The target is a putative high mobility group protein C from Ixodidae.

Target sequence: MKITCSVNDSAHENARPFATQKVRSDIALPPAPKRPPSGYILFLNDTRKTVMRQNPALKPTEVVKTLAEKWNMADEITKKKYETLSRERMEAFAKEKEAYTSRLTPQQKEALAELSLDKKLRVSKKKLHEGSSL

Starting binder sequence: DDDDDIVELMMDMLIEAIDNDDEDFAELLLDELIEIVKKNKRLRRRLRRFYRRNRRRFRRFYRRIDRFFLQ

Modelled complex:
């Protein structure tokens, strides 16, 4: 038991058997922190109950359209409020993501990197015509 | 197309509703999204990709969504 030091110490010295560690689906990842919504979505969610109460017959698509119109008409102070709230949550998320990543084993980090790269390629292609390198 | 933009917004709000444990609103959004995509094959594929990308979030709805897509 003590002789298998590479199991208890996540240092990168582990020499893997070539044929037995190729399947990333065998690596369980703990739940990652969730990316917070944009200020736009935060505003829509905060305003939703009022719109639904004032307009109880609206279908969900109509509620969402009404909320989008209210955002477009919102003054600069309101838009800045939600932009600031979103930025604060994004800063907290960045710290949580760093902490999450720092606790992963080398194998978990490799699995996460493969998943993240695949997701970024899909999102980039979807947003390419919007200039989405943000 | 305005319908595409509204569907994308509903998808974003559905994520937020689920993340905030607002099951009633999440169910309303999901039911409406399903009805919309019954009428439009392109949007059906988009909803399927959205579901796959966010699969863990939809755990409470697996039976309904899988039944819709995998029949």
């Amino acid at each position: 038991m003590k002789i298998t030091c590479s199991v208890n110490d996540s240092a990168h010295e582990n020499a893997r058997p070539f044929a037995t560690q190729k399947v990333r689906s065998d690596i369980a990842l703990p739940p990652a922190p969730k990316r917070p919504p944009s200020g736009y979505i935060l505003f829509l969610n905060d305003t939703r109950k009022t719109v639904m109460r004032q307009n109880p017959a609206l279908k969900p698509t109509e509620v969402v359209k009404t909320l989008a119109e209210k955002w477009n008409m919102a003054d600069e102070i309101t838009k800045k409020k939600y932009e600031t709230l979103s930025r604060e949550r994004m800063e907290a998320f960045a710290k949580e993501k760093e902490a999450y990543t720092s606790r992963l084993t080398p194998q978990q980090k490799e699995a996460l990197a493969e998943l993240s790269l695949d997701k970024k390629l899909r999102v980039s292609k979807k947003k390419l015509h919007e200039g989405s390198s943000l | 197309d305005d319908d595409d933009d509204i569907v994308e917004l509903m998808m974003d709000m559905l994520i937020e509703a689920i993340d905030n444990d607002d099951e009633d609103f999440a169910e309303l959004l999901l039911d409406e999204l399903i009805e919309i995509v019954k009428k439009n094959k392109r949007l059906r594929r988009r909803l399927r990709r959205f579901y796959r990308r966010n699969r863990r979030r939809f755990r409470r709805f697996y039976r309904r969504i899988d039944r819709f897509f995998l029949q």

All structures and binding outcomes here are computer predictions rather than measurements.

The first candidate combines F25M and L29Q in the binder's second helix, where Phe25 rests against the target's Arg48 and Met52, and Leu29 grazes its Pro60 and Val64. Predicted binding is greatly reduced, and no reliable bound structure emerges. Losing the aromatic ring or adding a polar group near hydrophobic residues could be responsible.

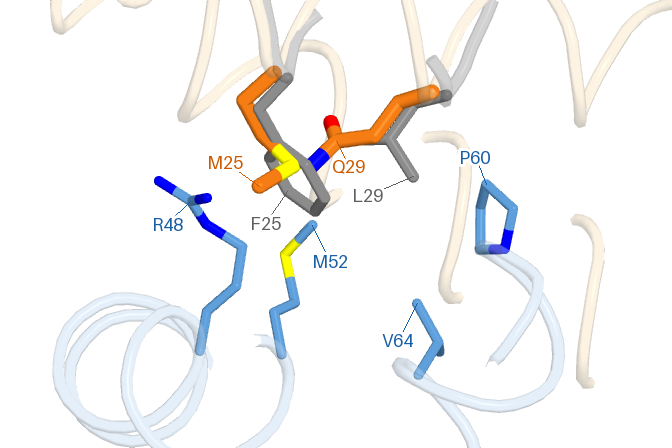
F25M and L29Q overlaid on the starting pose near Arg48, Met52, Pro60 and Val64, with old side chains gray, new ones orange and target residues blue. Dashes in these pictures mark polar contacts in a single prediction; a bond that most other predictions lack is treated as absent in the text.

Next come L9R and D22E. Leu9, in the binder's first helix, contacts the target's Tyr40, Leu44 and Val64, while Asp22, in a loop, forms a salt bridge with the target's Arg48. The pair is computed to be strongly unfavorable, leaving the binder's placement uncertain. Glutamate preserves the negative charge, so arginine in a hydrophobic patch is the likelier cause, though neither edit is tested alone.

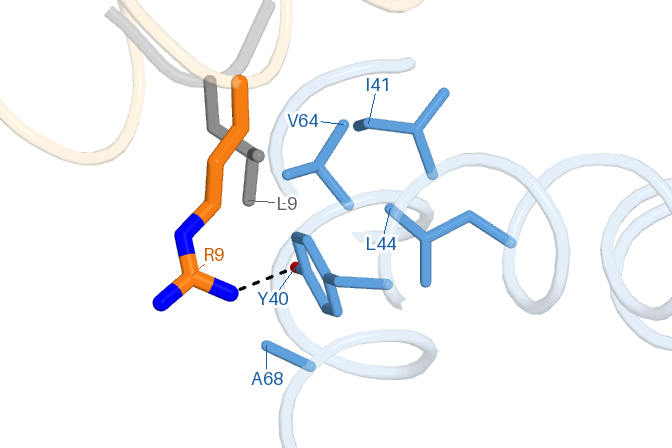
L9R beside the target's Tyr40, Leu44 and Val64.

L29K changes only the leucine that grazes the target's Pro60 and Val64. This is a much poorer predicted binder, with no dependable pose. Even a lightly contacting residue can matter: Leu29 may shelter the hydrophobic interface or support the binder's fold, roles that suit lysine and glutamine poorly.

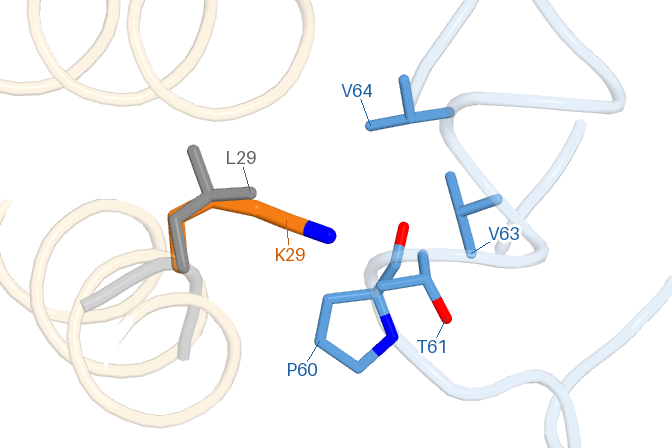
L29K overlaid on the starting pose near the target's Pro60 and Val64.

D12F and F25L replace a first-helix aspartate lying against the target's Ile41 and the ring that meets its Arg48 and Met52. Predicted binding is sharply reduced, and the complex is not reliably modelled. Leucine may cover too little surface, or Phe12 may crowd its neighbors.

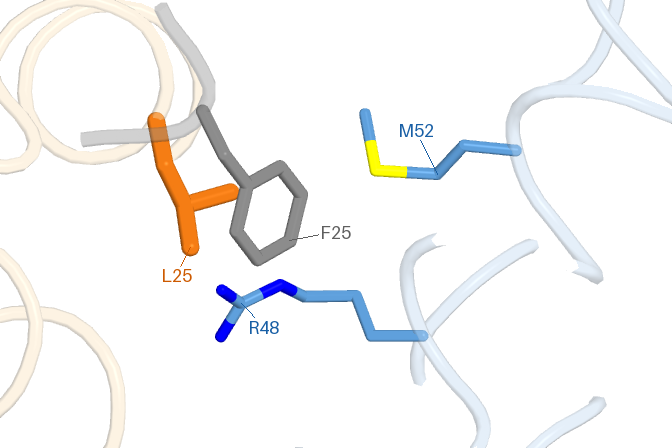
F25L beside the target's Arg48 and Met52.

F25W puts a larger ring system at that same contact with Arg48 and Met52. The edit is computed to be favorable, and this candidate becomes the running best. Trp25 keeps both partners and also reaches the target's Pro60, Val63 and Val64, while the binder's Met13 gains contact with Val64. The broad indole probably fills a hydrophobic surface that phenylalanine only partly covers.

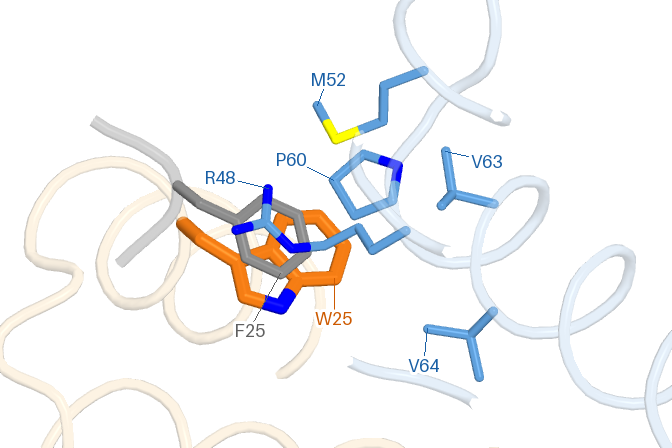
F25W among the target's Arg48, Met52, Pro60, Val63 and Val64.

On this background, M13L alters a first-helix residue touching the target's Leu44 and Val64, and E32G removes a second-helix side chain lying against its Pro60 and Thr61. Predicted binding is essentially unchanged, so neither edit is kept. Leu13 retains the old partners and adds Ile41, while Gly32 makes only faint contact. Elsewhere, the binder's Leu28 gains Pro60 and its Ile36 gains Thr61, but its Glu16 loses Asn45 and Trp25 loses Pro60. These shifts may cancel out.

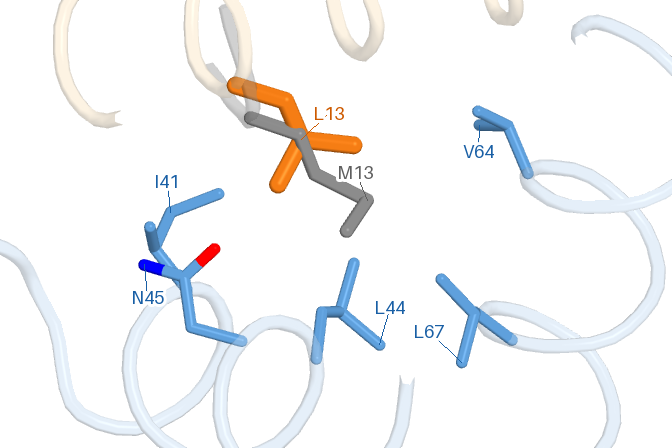
M13L near the target's Ile41, Leu44 and Val64.

W25Y exchanges the indole that spans the target's Arg48, Met52, Pro60, Val63 and Val64 for a phenol. The result is a poorer predicted binder, and tryptophan stays. Tyr25 reaches only Arg48 and Met52, and the binder's Met13 loses Val64, although its Leu28 picks up Pro60. Ring size appears to matter beyond aromatic character alone.

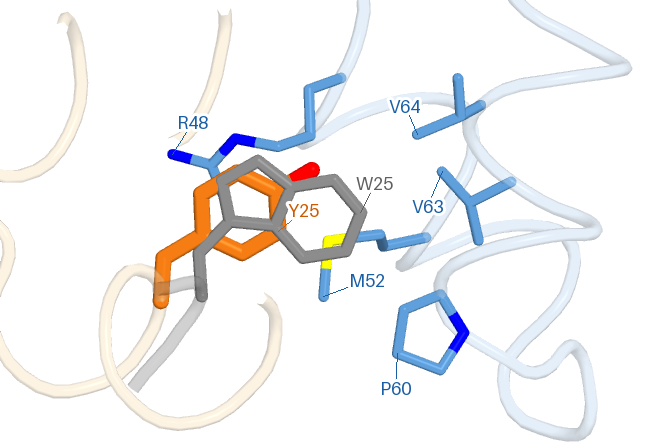
W25Y with the target's Arg48, Met52, Pro60, Val63 and Val64.

L28M lengthens a second-helix side chain that just brushes the target's Met52 and Pro60. The edit is computed to be about neutral and is set aside. Met28 sits more fully against both residues, but that added contact brings no evident benefit.

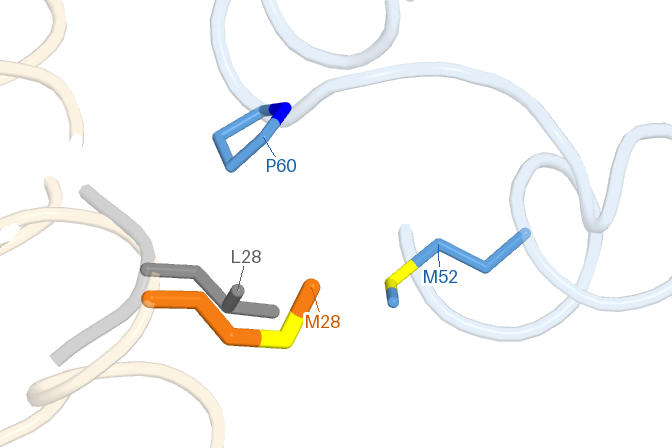
L28M beside the target's Met52 and Pro60.

L9T and E16S shorten two first-helix side chains: Leu9 contacts the target's Tyr40, Leu44 and Val64, and Glu16 lies along its Pro37, Ile41 and Asn45. Predicted binding is improved, and both edits join Trp25 in the running best. Thr9 keeps Tyr40 and Val64 but gives up Leu44, while Ser16 trades the glutamate's contacts for a hydrogen bond to Asn45. That bond, or removing a charge from beside hydrophobic residues, may help, but neither edit can be credited separately.

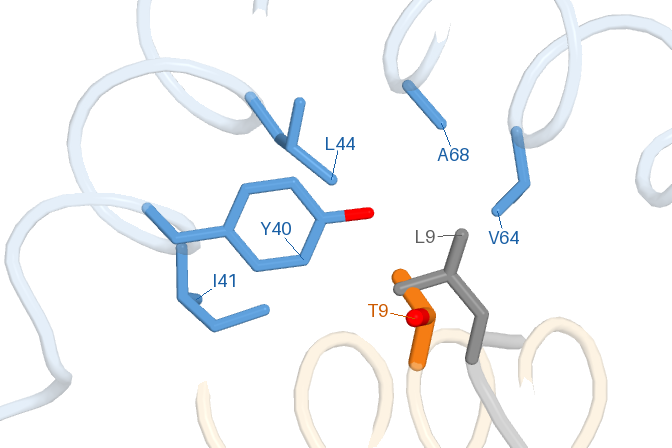
L9T near the target's Tyr40, Leu44 and Val64.

In the binder's third helix, R53Y replaces an arginine that skims the target's Lys119. Predicted binding stays about level, and the edit is not retained. Tyr53 lies more closely against the lysine, suggesting that extra contact here counts for little.

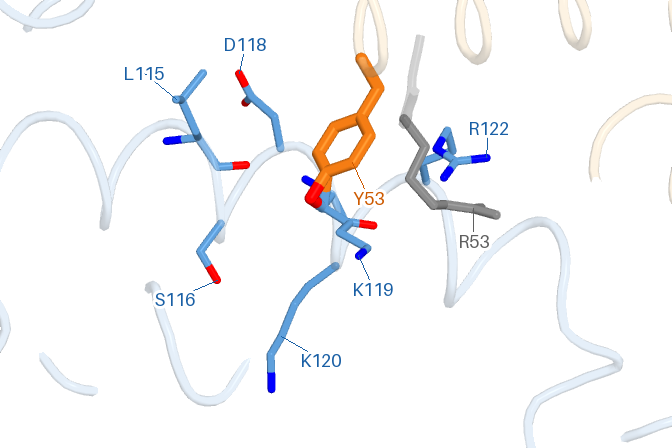
R53Y near the target's Leu115, Lys119 and Arg122.

R52K changes the neighboring arginine, whose positive charge sits close to the target's Arg122. This is a comparable predicted binder, so the running best stands. Lys52 has no persistent target contact; any repulsion it relieves is probably weak.

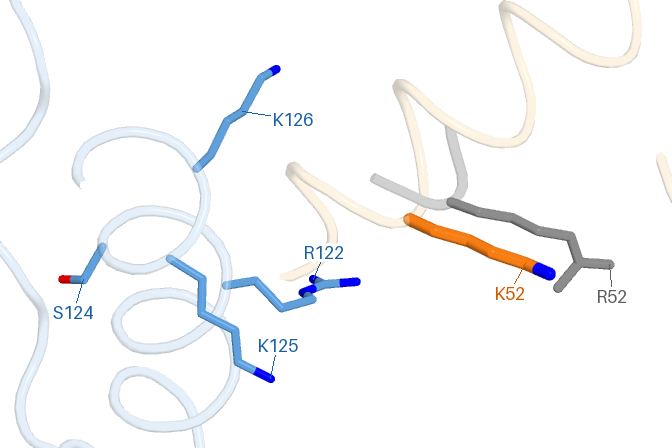
R52K near the target's Arg122 and Lys126.

R53Q and R55Y remove two third-helix charges, from Arg53, which skims the target's Lys119, and Arg55, which has no lasting target partner. Predicted binding is effectively unchanged, and both edits are dropped. Gln53 still just reaches Lys119 and Tyr55 finds no regular partner, consistent with a peripheral role for this helix.

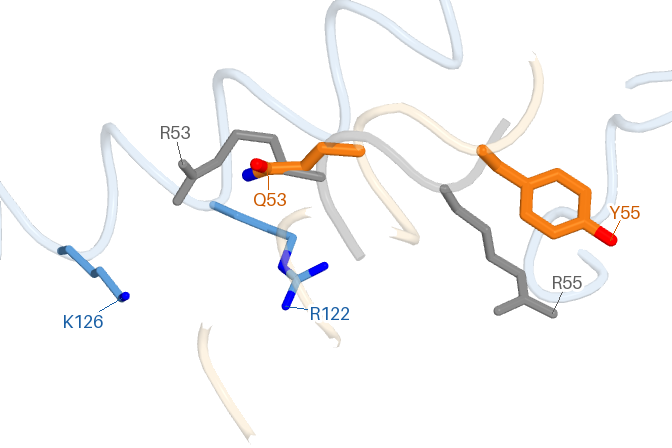
R53Q and R55Y with the target's Arg122 and Lys126.

W25V places a small, branched side chain where the running best's tryptophan meets the target's Arg48, Met52, Pro60 and Val63. It is computed to be highly unfavorable, with no trustworthy bound arrangement. Valine is hydrophobic but presumably far too short to span this surface.

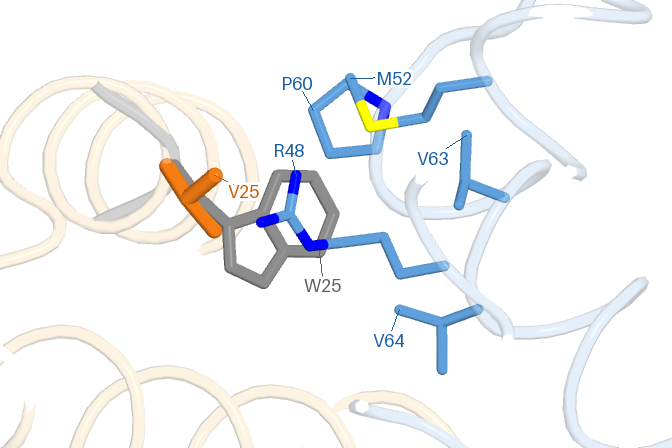
W25V overlaid on the running best's pose near the target's Arg48, Met52, Pro60 and Val63.

The next candidate pairs M10K with E32I. The binder's Met10, in the first helix, touches the target's Thr61 and Val64; its Glu32 contacts Pro60 and Thr61, hydrogen bonding to the latter. Predicted binding is severely reduced, and the pose becomes uncertain. A lysine charge against Val64 is a plausible cause, since Glu32 was removed earlier with little effect, though branched isoleucine could also fit badly.

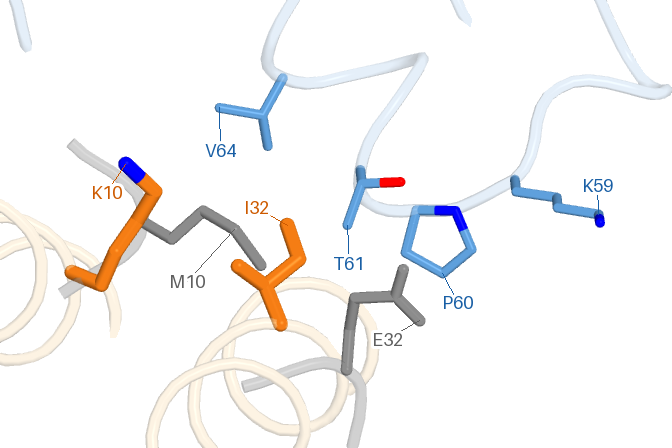
E32I and M10K around the target's Pro60, Thr61 and Val64.

I6D and W25S make two hydrophobic positions polar. The binder's first-helix Ile6 rests on the target's Val64 and Lys65, and Trp25 covers its Arg48, Met52, Pro60 and Val63. The candidate is a far poorer predicted binder and lacks a credible pose. Given the valine result, losing the indole could be enough, leaving the effect of Asp6 unknown.

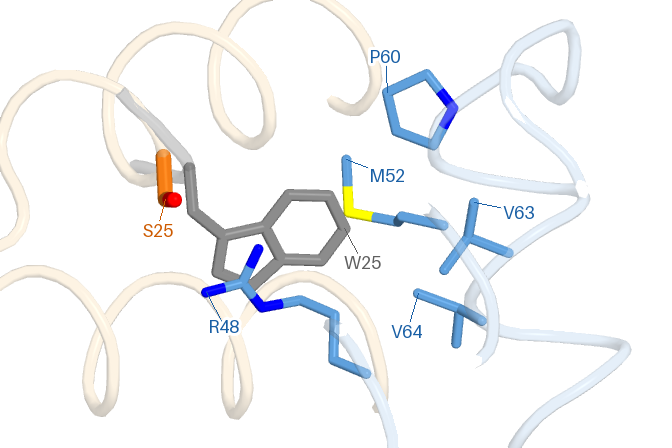
W25S overlaid on the running best's pose near the target's Arg48, Met52, Pro60 and Val63.

E32A trims the glutamate that contacts the target's Pro60 and hydrogen bonds to its Thr61. Predicted binding is about the same, and the edit is not adopted. Ala32 keeps Pro60, which the binder's Leu28 now also contacts. The hydrogen bond seems dispensable, in keeping with the glycine variant.

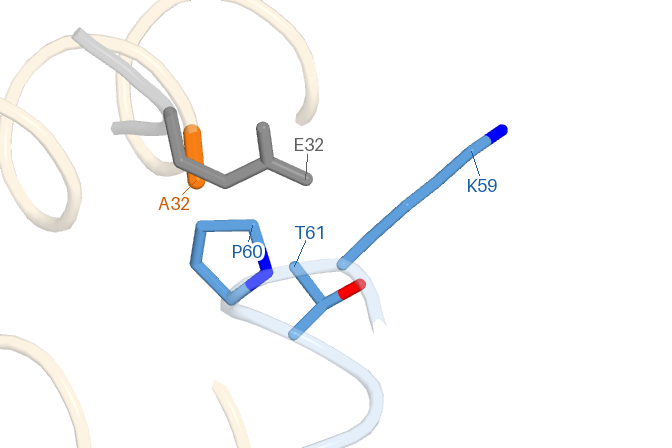
E32A beside the target's Lys59, Pro60 and Thr61.

The best design overall carries F25W, L9T and E16S, and is a much better predicted binder than the start, with a confidently modelled interface.

Final binder sequence: DDDDDIVETMMDMLISAIDNDDEDWAELLLDELIEIVKKNKRLRRRLRRFYRRNRRRFRRFYRRIDRFFLQ

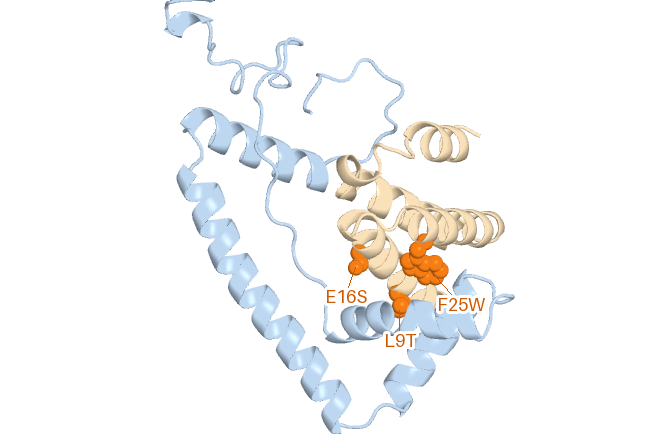
The final complex, with the target pale blue, the binder pale orange and side chains that differ from the start as orange spheres.

For this target, the predictions favor an interface carried by the binder's first two helices. The clearest preference is tryptophan at position 25, spanning the target's Arg48, Met52, Pro60 and Val63; every smaller residue tried there belongs to a poorer predicted binder. Threonine at 9, against the target's Tyr40 and Val64, and serine at 16, hydrogen bonded to its Asn45, are favored as a pair.

Around these, the best model keeps hydrophobic residues at binder positions 6, 10, 13, 29 and 36, and aspartates at 19 and 22 that form salt bridges with the target's Lys34 and Arg48, though most of these are not tested individually. Position 32 tolerates small side chains, while the edits at 28 and in the third helix offer no predicted gain. The predictions argue against shrinking Trp25 or putting lysine at 29 and, less certainly because those edits come in pairs, against positive charges at 9 and 10.